Researcher: A tryptophan in a target loop stands out at this site on leucyl/phenylalanyl-tRNA--protein transferase from Bacteroidota, with acidic loops nearby. The binder is a 65-residue minibinder.

Target sequence: MIYLTNDKTSFPSPDTASEEGIVALGGNLTPERLIEAYSEGIFPWYNEGEPVVWWCPDPRFVLFREKLHISKHMRKMLREAPYRVTYNHCFTEVMRQCATVPRKDQDGTWIHPELIEAYTGLHKRGIAHSVEVWEGDVLIGGLYGLKMGKIFCGESMFSKRNNASEYGFITYLQAHPDIALVDCQIYSEYLERLGAEEIPRKEFLALLGKAYEERENEKIIT

Starting binder: GVEIVYALLKEVVDAKMAGDEAKAKATLKELKVEWKDYKENGFNPGSDADRFHEGLMNFFFREFS

Computed backbone of the complex, before any changes:
Amino acid sequence: MIYLTNDKTSFPSPDTASEEGIVALGGNLTPERLIEAYSEGIFPWYNEGEPVVWWCPDPRFVLFREKLHISKHMRKMLREAPYRVTYNHCFTEVMRQCATVPRKDQDGTWIHPELIEAYTGLHKRGIAHSVEVWEGDVLIGGLYGLKMGKIFCGESMFSKRNNASEYGFITYLQAHPDIALVDCQIYSEYLERLGAEEIPRKEFLALLGKAYEERENEKIIT
Amino acid sequence: GVEIVYALLKEVVDAKMAGDEAKAKATLKELKVEWKDYKENGFNPGSDADRFHEGLMNFFFREFS
Repeated sequence: MIYLTNDKTSFPSPDTASEEGIVALGGNLTPERLIEAYSEGIFPWYNEGEPVVWWCPDPRFVLFREKLHISKHMRKMLREAPYRVTYNHCFTEVMRQCATVPRKDQDGTWIHPELIEAYTGLHKRGIAHSVEVWEGDVLIGGLYGLKMGKIFCGESMFSKRNNASEYGFITYLQAHPDIALVDCQIYSEYLERLGAEEIPRKEFLALLGKAYEERENEKIIT
Repeated sequence: GVEIVYALLKEVVDAKMAGDEAKAKATLKELKVEWKDYKENGFNPGSDADRFHEGLMNFFFREFS
């Protein structure tokens, strides 16, 4: 069992995760630690009052861009454009809505004040993005996640109207054609219907490592 | 309810981080009792949170066996 201290950002190799997907426990939620975690395929998930738990599950749930399923109903909605979509307009409020809006088979106790503060810090650094879906001036849906180059790590979404978060998600992907892969972390029946699938952790980590190398090479060349 | 399970789990981790193995073992024993009660009376296998906690508890109980 590996317990993290607050004076380092390093993690054990995600290949050492337990059969449940647990890599490490404890540590603080600084922007630097979160960036290190996500760059290695590790994410925090824990409820308020629990210790911090760092995960890298096997299998990993992912959505490849080319496998995105857009239903006939959703294609019609996208053509009719009934909703206004903005990006990065009210990041913290999107997270609060994800924490509080009722959802079938899920609650938002893992999205607590400490987590909101940490991911707001990532947003201020340009790493965490929000998508806002509006009907007039009313926020009716949204989502947030981390844009790590070609990989978007989807964190959570909410809807107050049918399909609002899906509408926002597809619009975001269309506005960001450089995103090749959405990291969904764990199985979701909803995301499975959108074309997400389970892949071996080893394969996911290889894709992540390649995307990171390409990003670093681009910085060197430019 | 489940909140006492969360609190006991945090106490186990805090004791381990402090190097207090006696406290960690004693608290883990209490956690096993409270987890069994929650699984029998409150556990929802359709909940993502409950599935994650089951995984976490299986992990902790295995590590201390």

Modeller: That is target Trp45, which meets binder Phe52 on helix 3, while helix 1 lies against target Tyr3 and Pro51. All structures and binding outcomes here are computed predictions, not measurements.

Researcher: Each design is compared with the baseline, the best so far. What does Asp48Leu do? On binder helix 3, the aspartate only grazes target Asp105.

Modeller: Computed binding goes up sharply, making this the baseline. Leu48 rests against target Gln106 and Ile186 and forms a backbone-to-backbone hydrogen bond with Asp105. It probably helps by adding nonpolar contact and removing a negative charge beside an acidic loop.

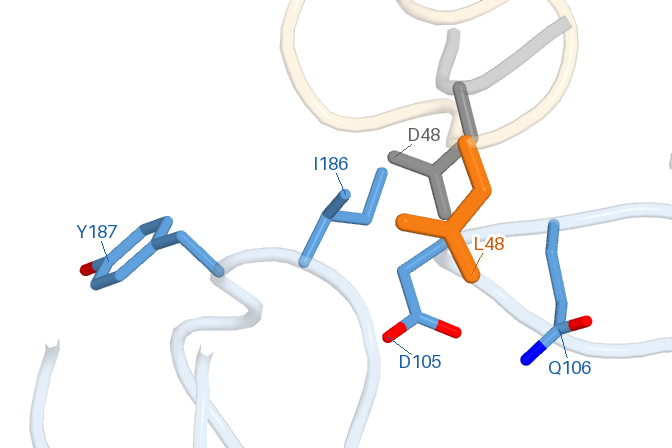
Asp48Leu with target Asp105, Gln106, Ile186 and Tyr187, showing the old side chain in gray, the new in orange and target residues in blue. These views use one predicted model apiece and draw its polar contacts as dashes; the text follows the consensus of the predictions, so the two can differ.

Researcher: And Gly46Gln with His53Lys? The binder's loop glycine brushes target Asp105, while His53 on helix 3 touches target Trp45 and hydrogen-bonds to Glu50.

Modeller: Predicted affinity is far lower, and the binder cannot be placed reliably. The loop may need glycine's flexibility, or lysine may be unable to reproduce the histidine's fit.

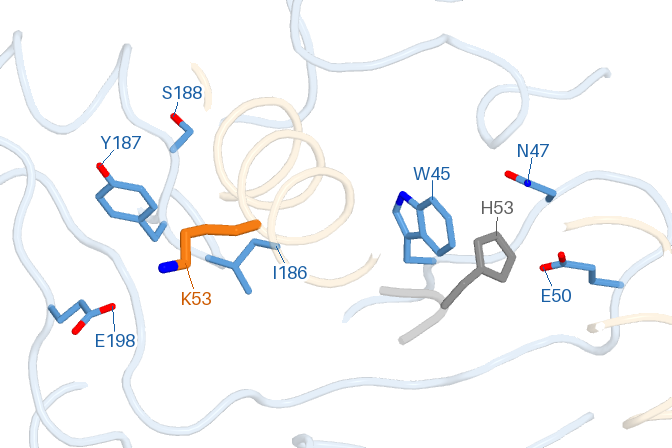
His53Lys overlaid on the baseline pose, near target Trp45, Asn47 and Glu50.

Researcher: Binder Gly55, on helix 3, scarcely reaches target Glu20, Ile22 and Trp55. What about Gly55Thr?

Modeller: Computed binding goes down. Threonine meets target Glu20 and Trp55, but binder Arg62 loses its salt bridge to target Glu19. A side chain that branches close to the backbone may sit poorly in this helix.

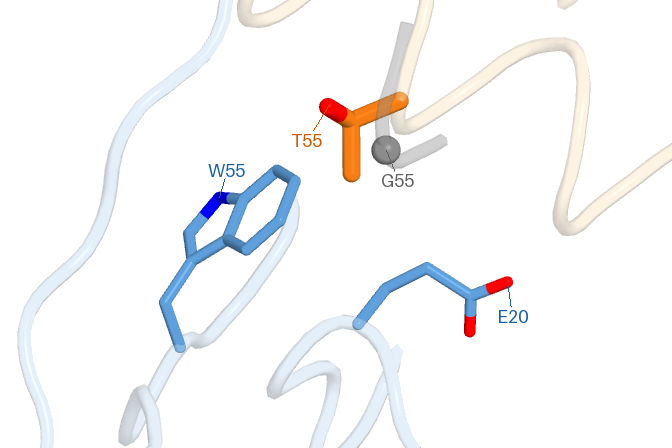
Gly55Thr beside target Glu20 and Trp55.

Researcher: Suppose that glycine takes Gly55Lys, together with Lys16Leu on helix 1, where the lysine skims target Tyr3.

Modeller: Predicted affinity is higher, and both mutations join the baseline. Lys55 lies against target Glu20 and Trp55, while Leu16 still hardly meets Tyr3. A long, unbranched chain may suit the tryptophan's surface, though neither mutation can be credited alone.

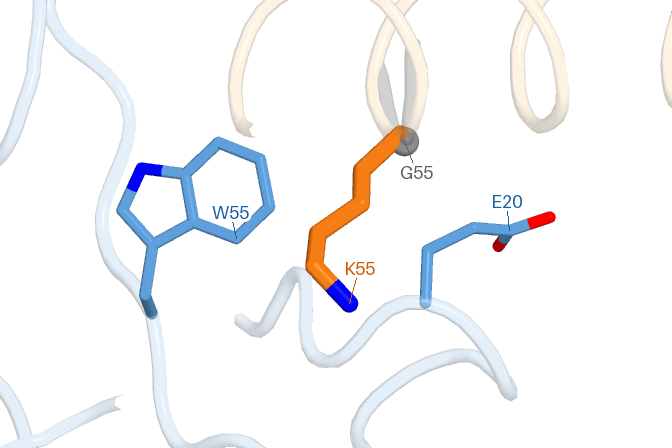
Gly55Lys beside target Glu20 and Trp55.

Researcher: How about Asn44Ile with Phe52Tyr? The binder's loop asparagine grazes target Lys104, and the phenylalanine sits among target Phe43, Trp45, Trp55 and Ile186.

Modeller: Computed binding goes down steeply. Ile44 finds no consistent partner, and Tyr52 keeps the phenylalanine's neighbours except Phe43. A hydroxyl may be costly in this nonpolar pocket, but the loop mutation could also be responsible.

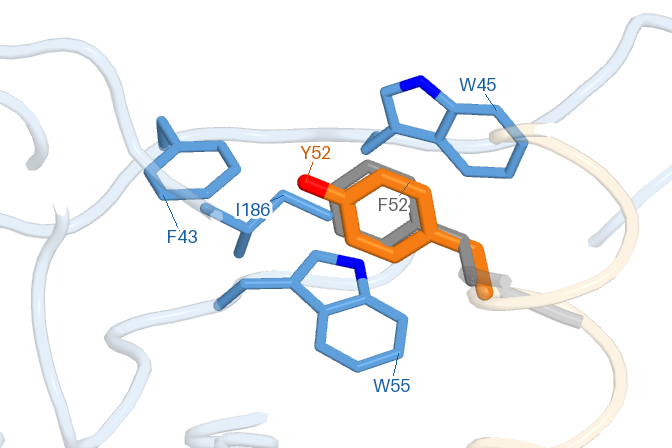
Phe52Tyr among target Phe43, Trp45, Trp55 and Ile186.

Researcher: Binder Ala49, on helix 3, leans on target Trp45. What follows from Ala49Leu?

Modeller: This design has lower predicted affinity. Leucine touches target Trp45 and Asn47, but binder His53 loses Trp45, and contacts near the target's N-terminus rearrange. The extra bulk may shift the whole binder.

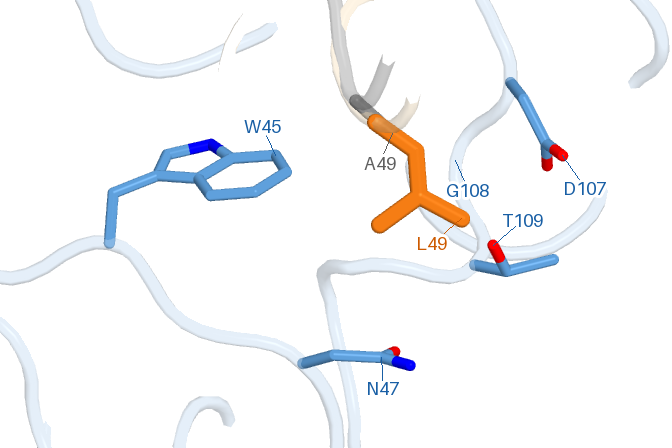
Ala49Leu with target Trp45, Asn47 and Asp107.

Researcher: What if that alanine takes Ala49Ser, with Lys55Met replacing the lysine against target Glu20 and Trp55?

Modeller: Computed binding is essentially unchanged, so the baseline stays. Both new residues keep the old partners. That suggests small size matters at binder position 49, and that shape matters more than charge at 55.

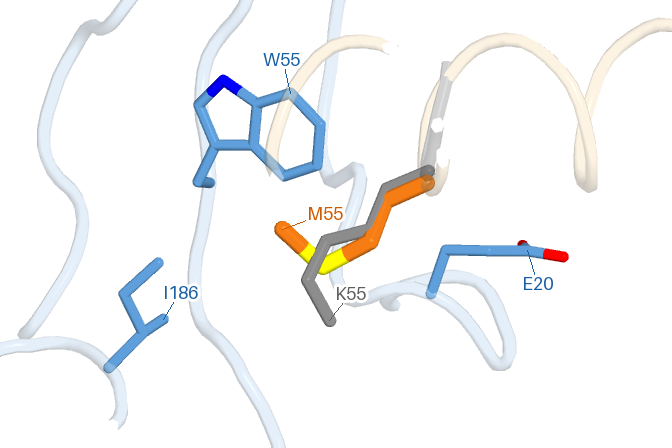
Lys55Met with target Glu20, Trp55 and Ile186.

Researcher: Consider Leu9Ser with Phe52Met. Leu9, on binder helix 1, has only marginal contact with target Glu50, and Phe52 occupies the pocket around target Trp45.

Modeller: Predicted affinity is much higher, and this design becomes the baseline. Ser9 meets target Pro51, and Met52 contacts target Trp45, Trp55 and Ile186. Binder Tyr6 and Lys10 gain contacts along the target loop from Asn47 to Pro51, although helix 3 gives up some elsewhere. A smaller residue and a more flexible one may together let helix 1 settle against that loop, but their effects cannot be separated.

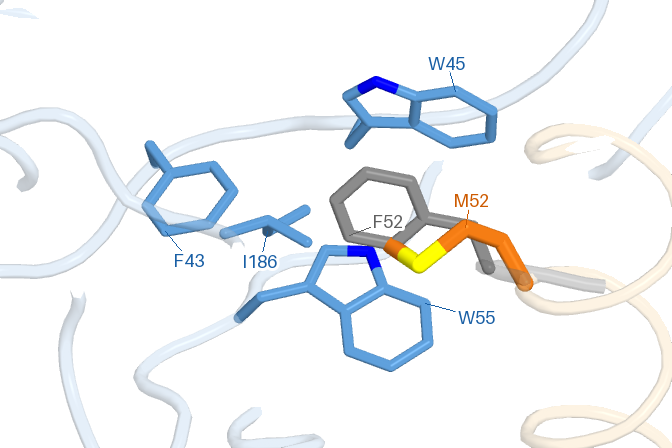
Phe52Met among target Phe43, Trp45, Trp55 and Ile186.

Researcher: What of Ser47Gln with Phe60Tyr? The binder's loop serine hydrogen-bonds to target Asp107, and Phe60 on helix 3 just brushes target Leu25.

Modeller: Computed binding goes down a long way, leaving no trustworthy binding arrangement. There are therefore no new contacts to explain the loss or assign it to either mutation.

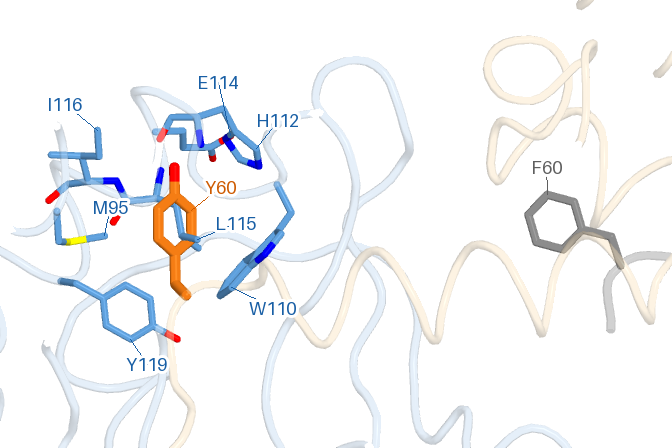
Phe60Tyr overlaid on the baseline pose, with target Trp110, His112 and Leu115.

Researcher: And Leu16Met with Met52Leu? Binder Leu16 now rests on target Tyr3, and Met52 on target Trp45, Trp55 and Ile186.

Modeller: Predicted affinity is lower. Met16 keeps target Tyr3, while Leu52 keeps both tryptophans but trades target Ile186 for Tyr46. Branched leucine may fit the pocket less well than methionine, though position 16 could contribute.

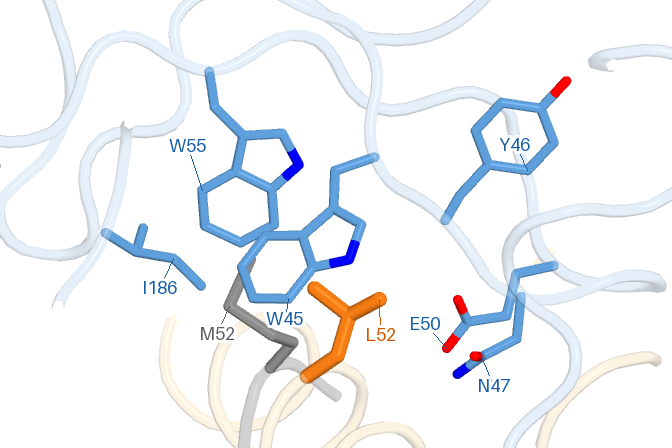
Met52Leu with target Trp45, Tyr46, Trp55 and Ile186.

Researcher: What does Leu16Gln do alone, at that same contact with target Tyr3?

Modeller: Computed binding holds about steady, and the baseline keeps leucine. Glutamine also lies against target Tyr3, now joined by binder Val13. This contact apparently does not require a strictly nonpolar side chain.

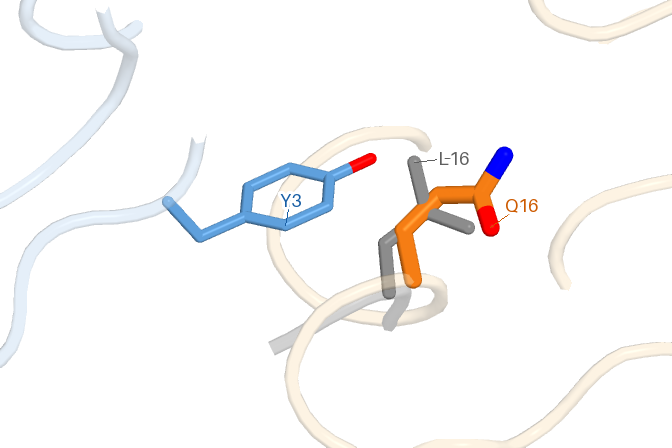
Leu16Gln beside target Tyr3.

Researcher: How does Ser47His fare, replacing the serine that hydrogen-bonds to target Asp107?

Modeller: Predicted affinity is about the same, so serine stays. Histidine loses that bond and only skims target Asp105, while binder Leu16 and Met17 move from target Tyr3 to Leu4. The bond seems dispensable, so its loss alone is unlikely to explain the design containing Ser47Gln.

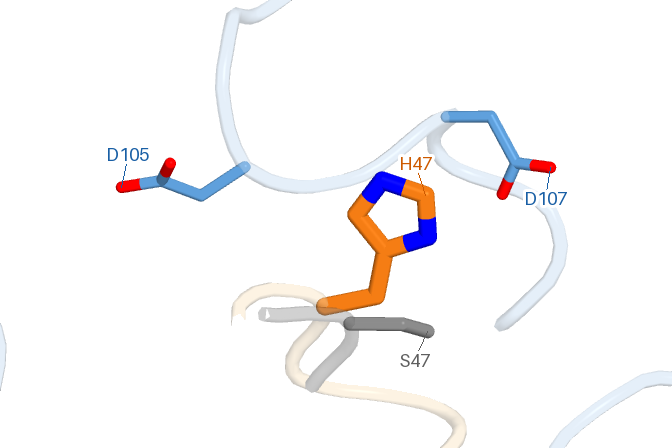
Ser47His with target Asp105 and Asp107.

Researcher: Take Tyr6Arg with Leu16Val, both on helix 1. The tyrosine hydrogen-bonds to target Asn47 and lies along Gly49 and Glu50, and the leucine touches target Tyr3.

Modeller: Computed binding goes down. Arg6 forms a salt bridge with target Glu50 but loses the Asn47 hydrogen bond and the Gly49 contact. Val16 still meets target Tyr3. Charge pairing may not replace the ring's fit, or valine may weaken the helix.

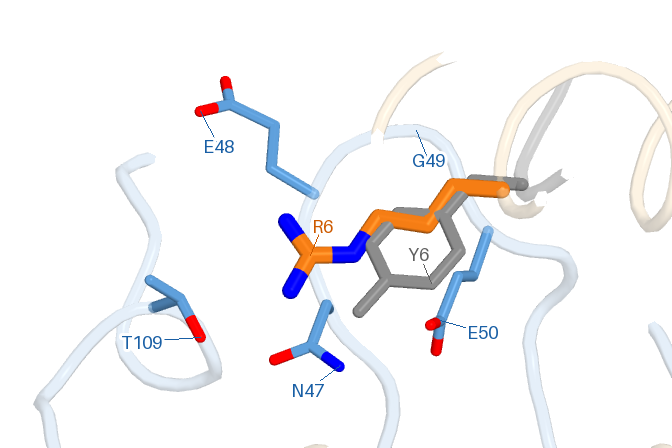
Tyr6Arg with target Asn47, Glu48, Gly49 and Glu50.

Researcher: What about Ala7Leu with Phe64Ala? Ala7 on binder helix 1 hardly reaches target Gly49, and Phe64 on helix 3 covers target Met1 and Tyr3.

Modeller: The pair gives far lower predicted affinity, and the binder's position becomes uncertain. Removing the ring may cost an anchor at the target's N-terminus, or leucine may crowd the loop.

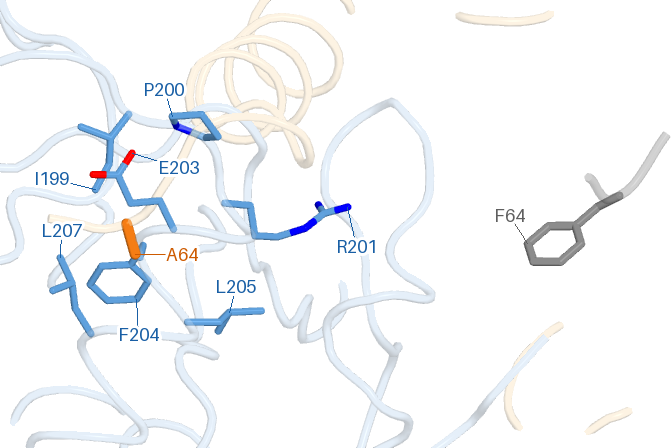
Phe64Ala overlaid on the baseline pose, with target Ile199, Pro200 and Phe204.

Researcher: And Tyr6His with Lys10His? On binder helix 1, the tyrosine lies along the target's Asn47 loop, and the lysine leans on target Pro51.

Modeller: Computed binding goes down. His6 hydrogen-bonds to the backbone of target Glu48, and His10 touches target Gly49, Glu50 and Pro51. However, binder Ser9 loses target Pro51, and binder His53 its packing against target Glu50. The new histidines may displace more useful contacts.

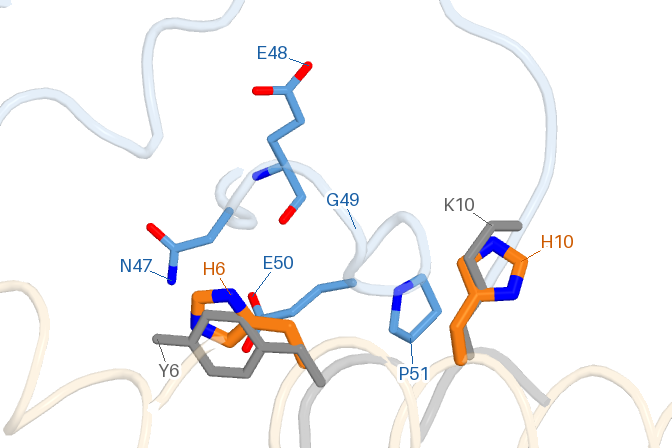
Tyr6His and Lys10His along target Asn47 to Pro51.

Researcher: Which design is best overall?

Modeller: The one carrying Leu9Ser, Lys16Leu, Asp48Leu, Phe52Met and Gly55Lys. Its predicted affinity is far higher than the starting binder's, and its interface is modelled with confidence.

Best design: GVEIVYALSKEVVDALMAGDEAKAKATLKELKVEWKDYKENGFNPGSLADRMHEKLMNFFFREFS

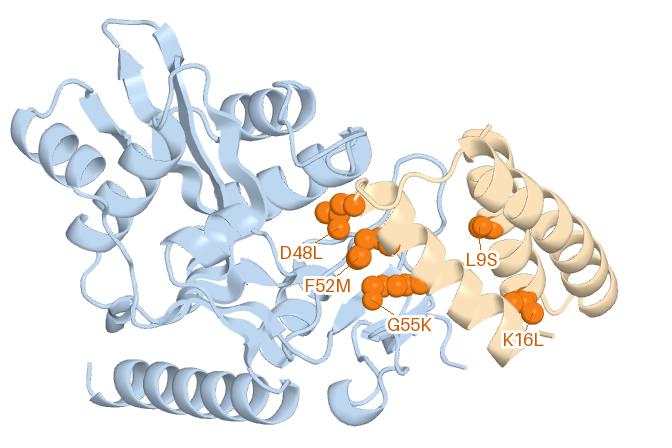
The whole complex, with the target pale blue, the binder pale orange and side chains that differ from the start as orange spheres.

Researcher: So what does this target want from a binder?

Modeller: The predictions favor a nonpolar centre on helix 3, with leucine at 48 against target Trp45 and flexible methionine at 52 among target Trp45, Trp55 and Ile186. Nearby, they prefer a small residue at binder position 49 and a long, unbranched one at 55. Binder Tyr6, Ser9, Lys10 and His53 hold the target loop from Asn47 to Pro51, aromatic Phe59 and Phe64 cover the target's N-terminus, and binder Arg62 pairs with target Glu19 and Glu20. Binder positions 16 and 47 tolerate some change.

In the binder, the predictions argue against aspartate at 48, leucine at 49 and threonine at 55. Paired mutations also suggest avoiding tyrosine or leucine at 52 and tyrosine at 60, and leaving Tyr6, Gly46, His53 and Phe64 in place. That evidence is less direct, as is the case for Ser9 and Met52, which are favored only as a pair.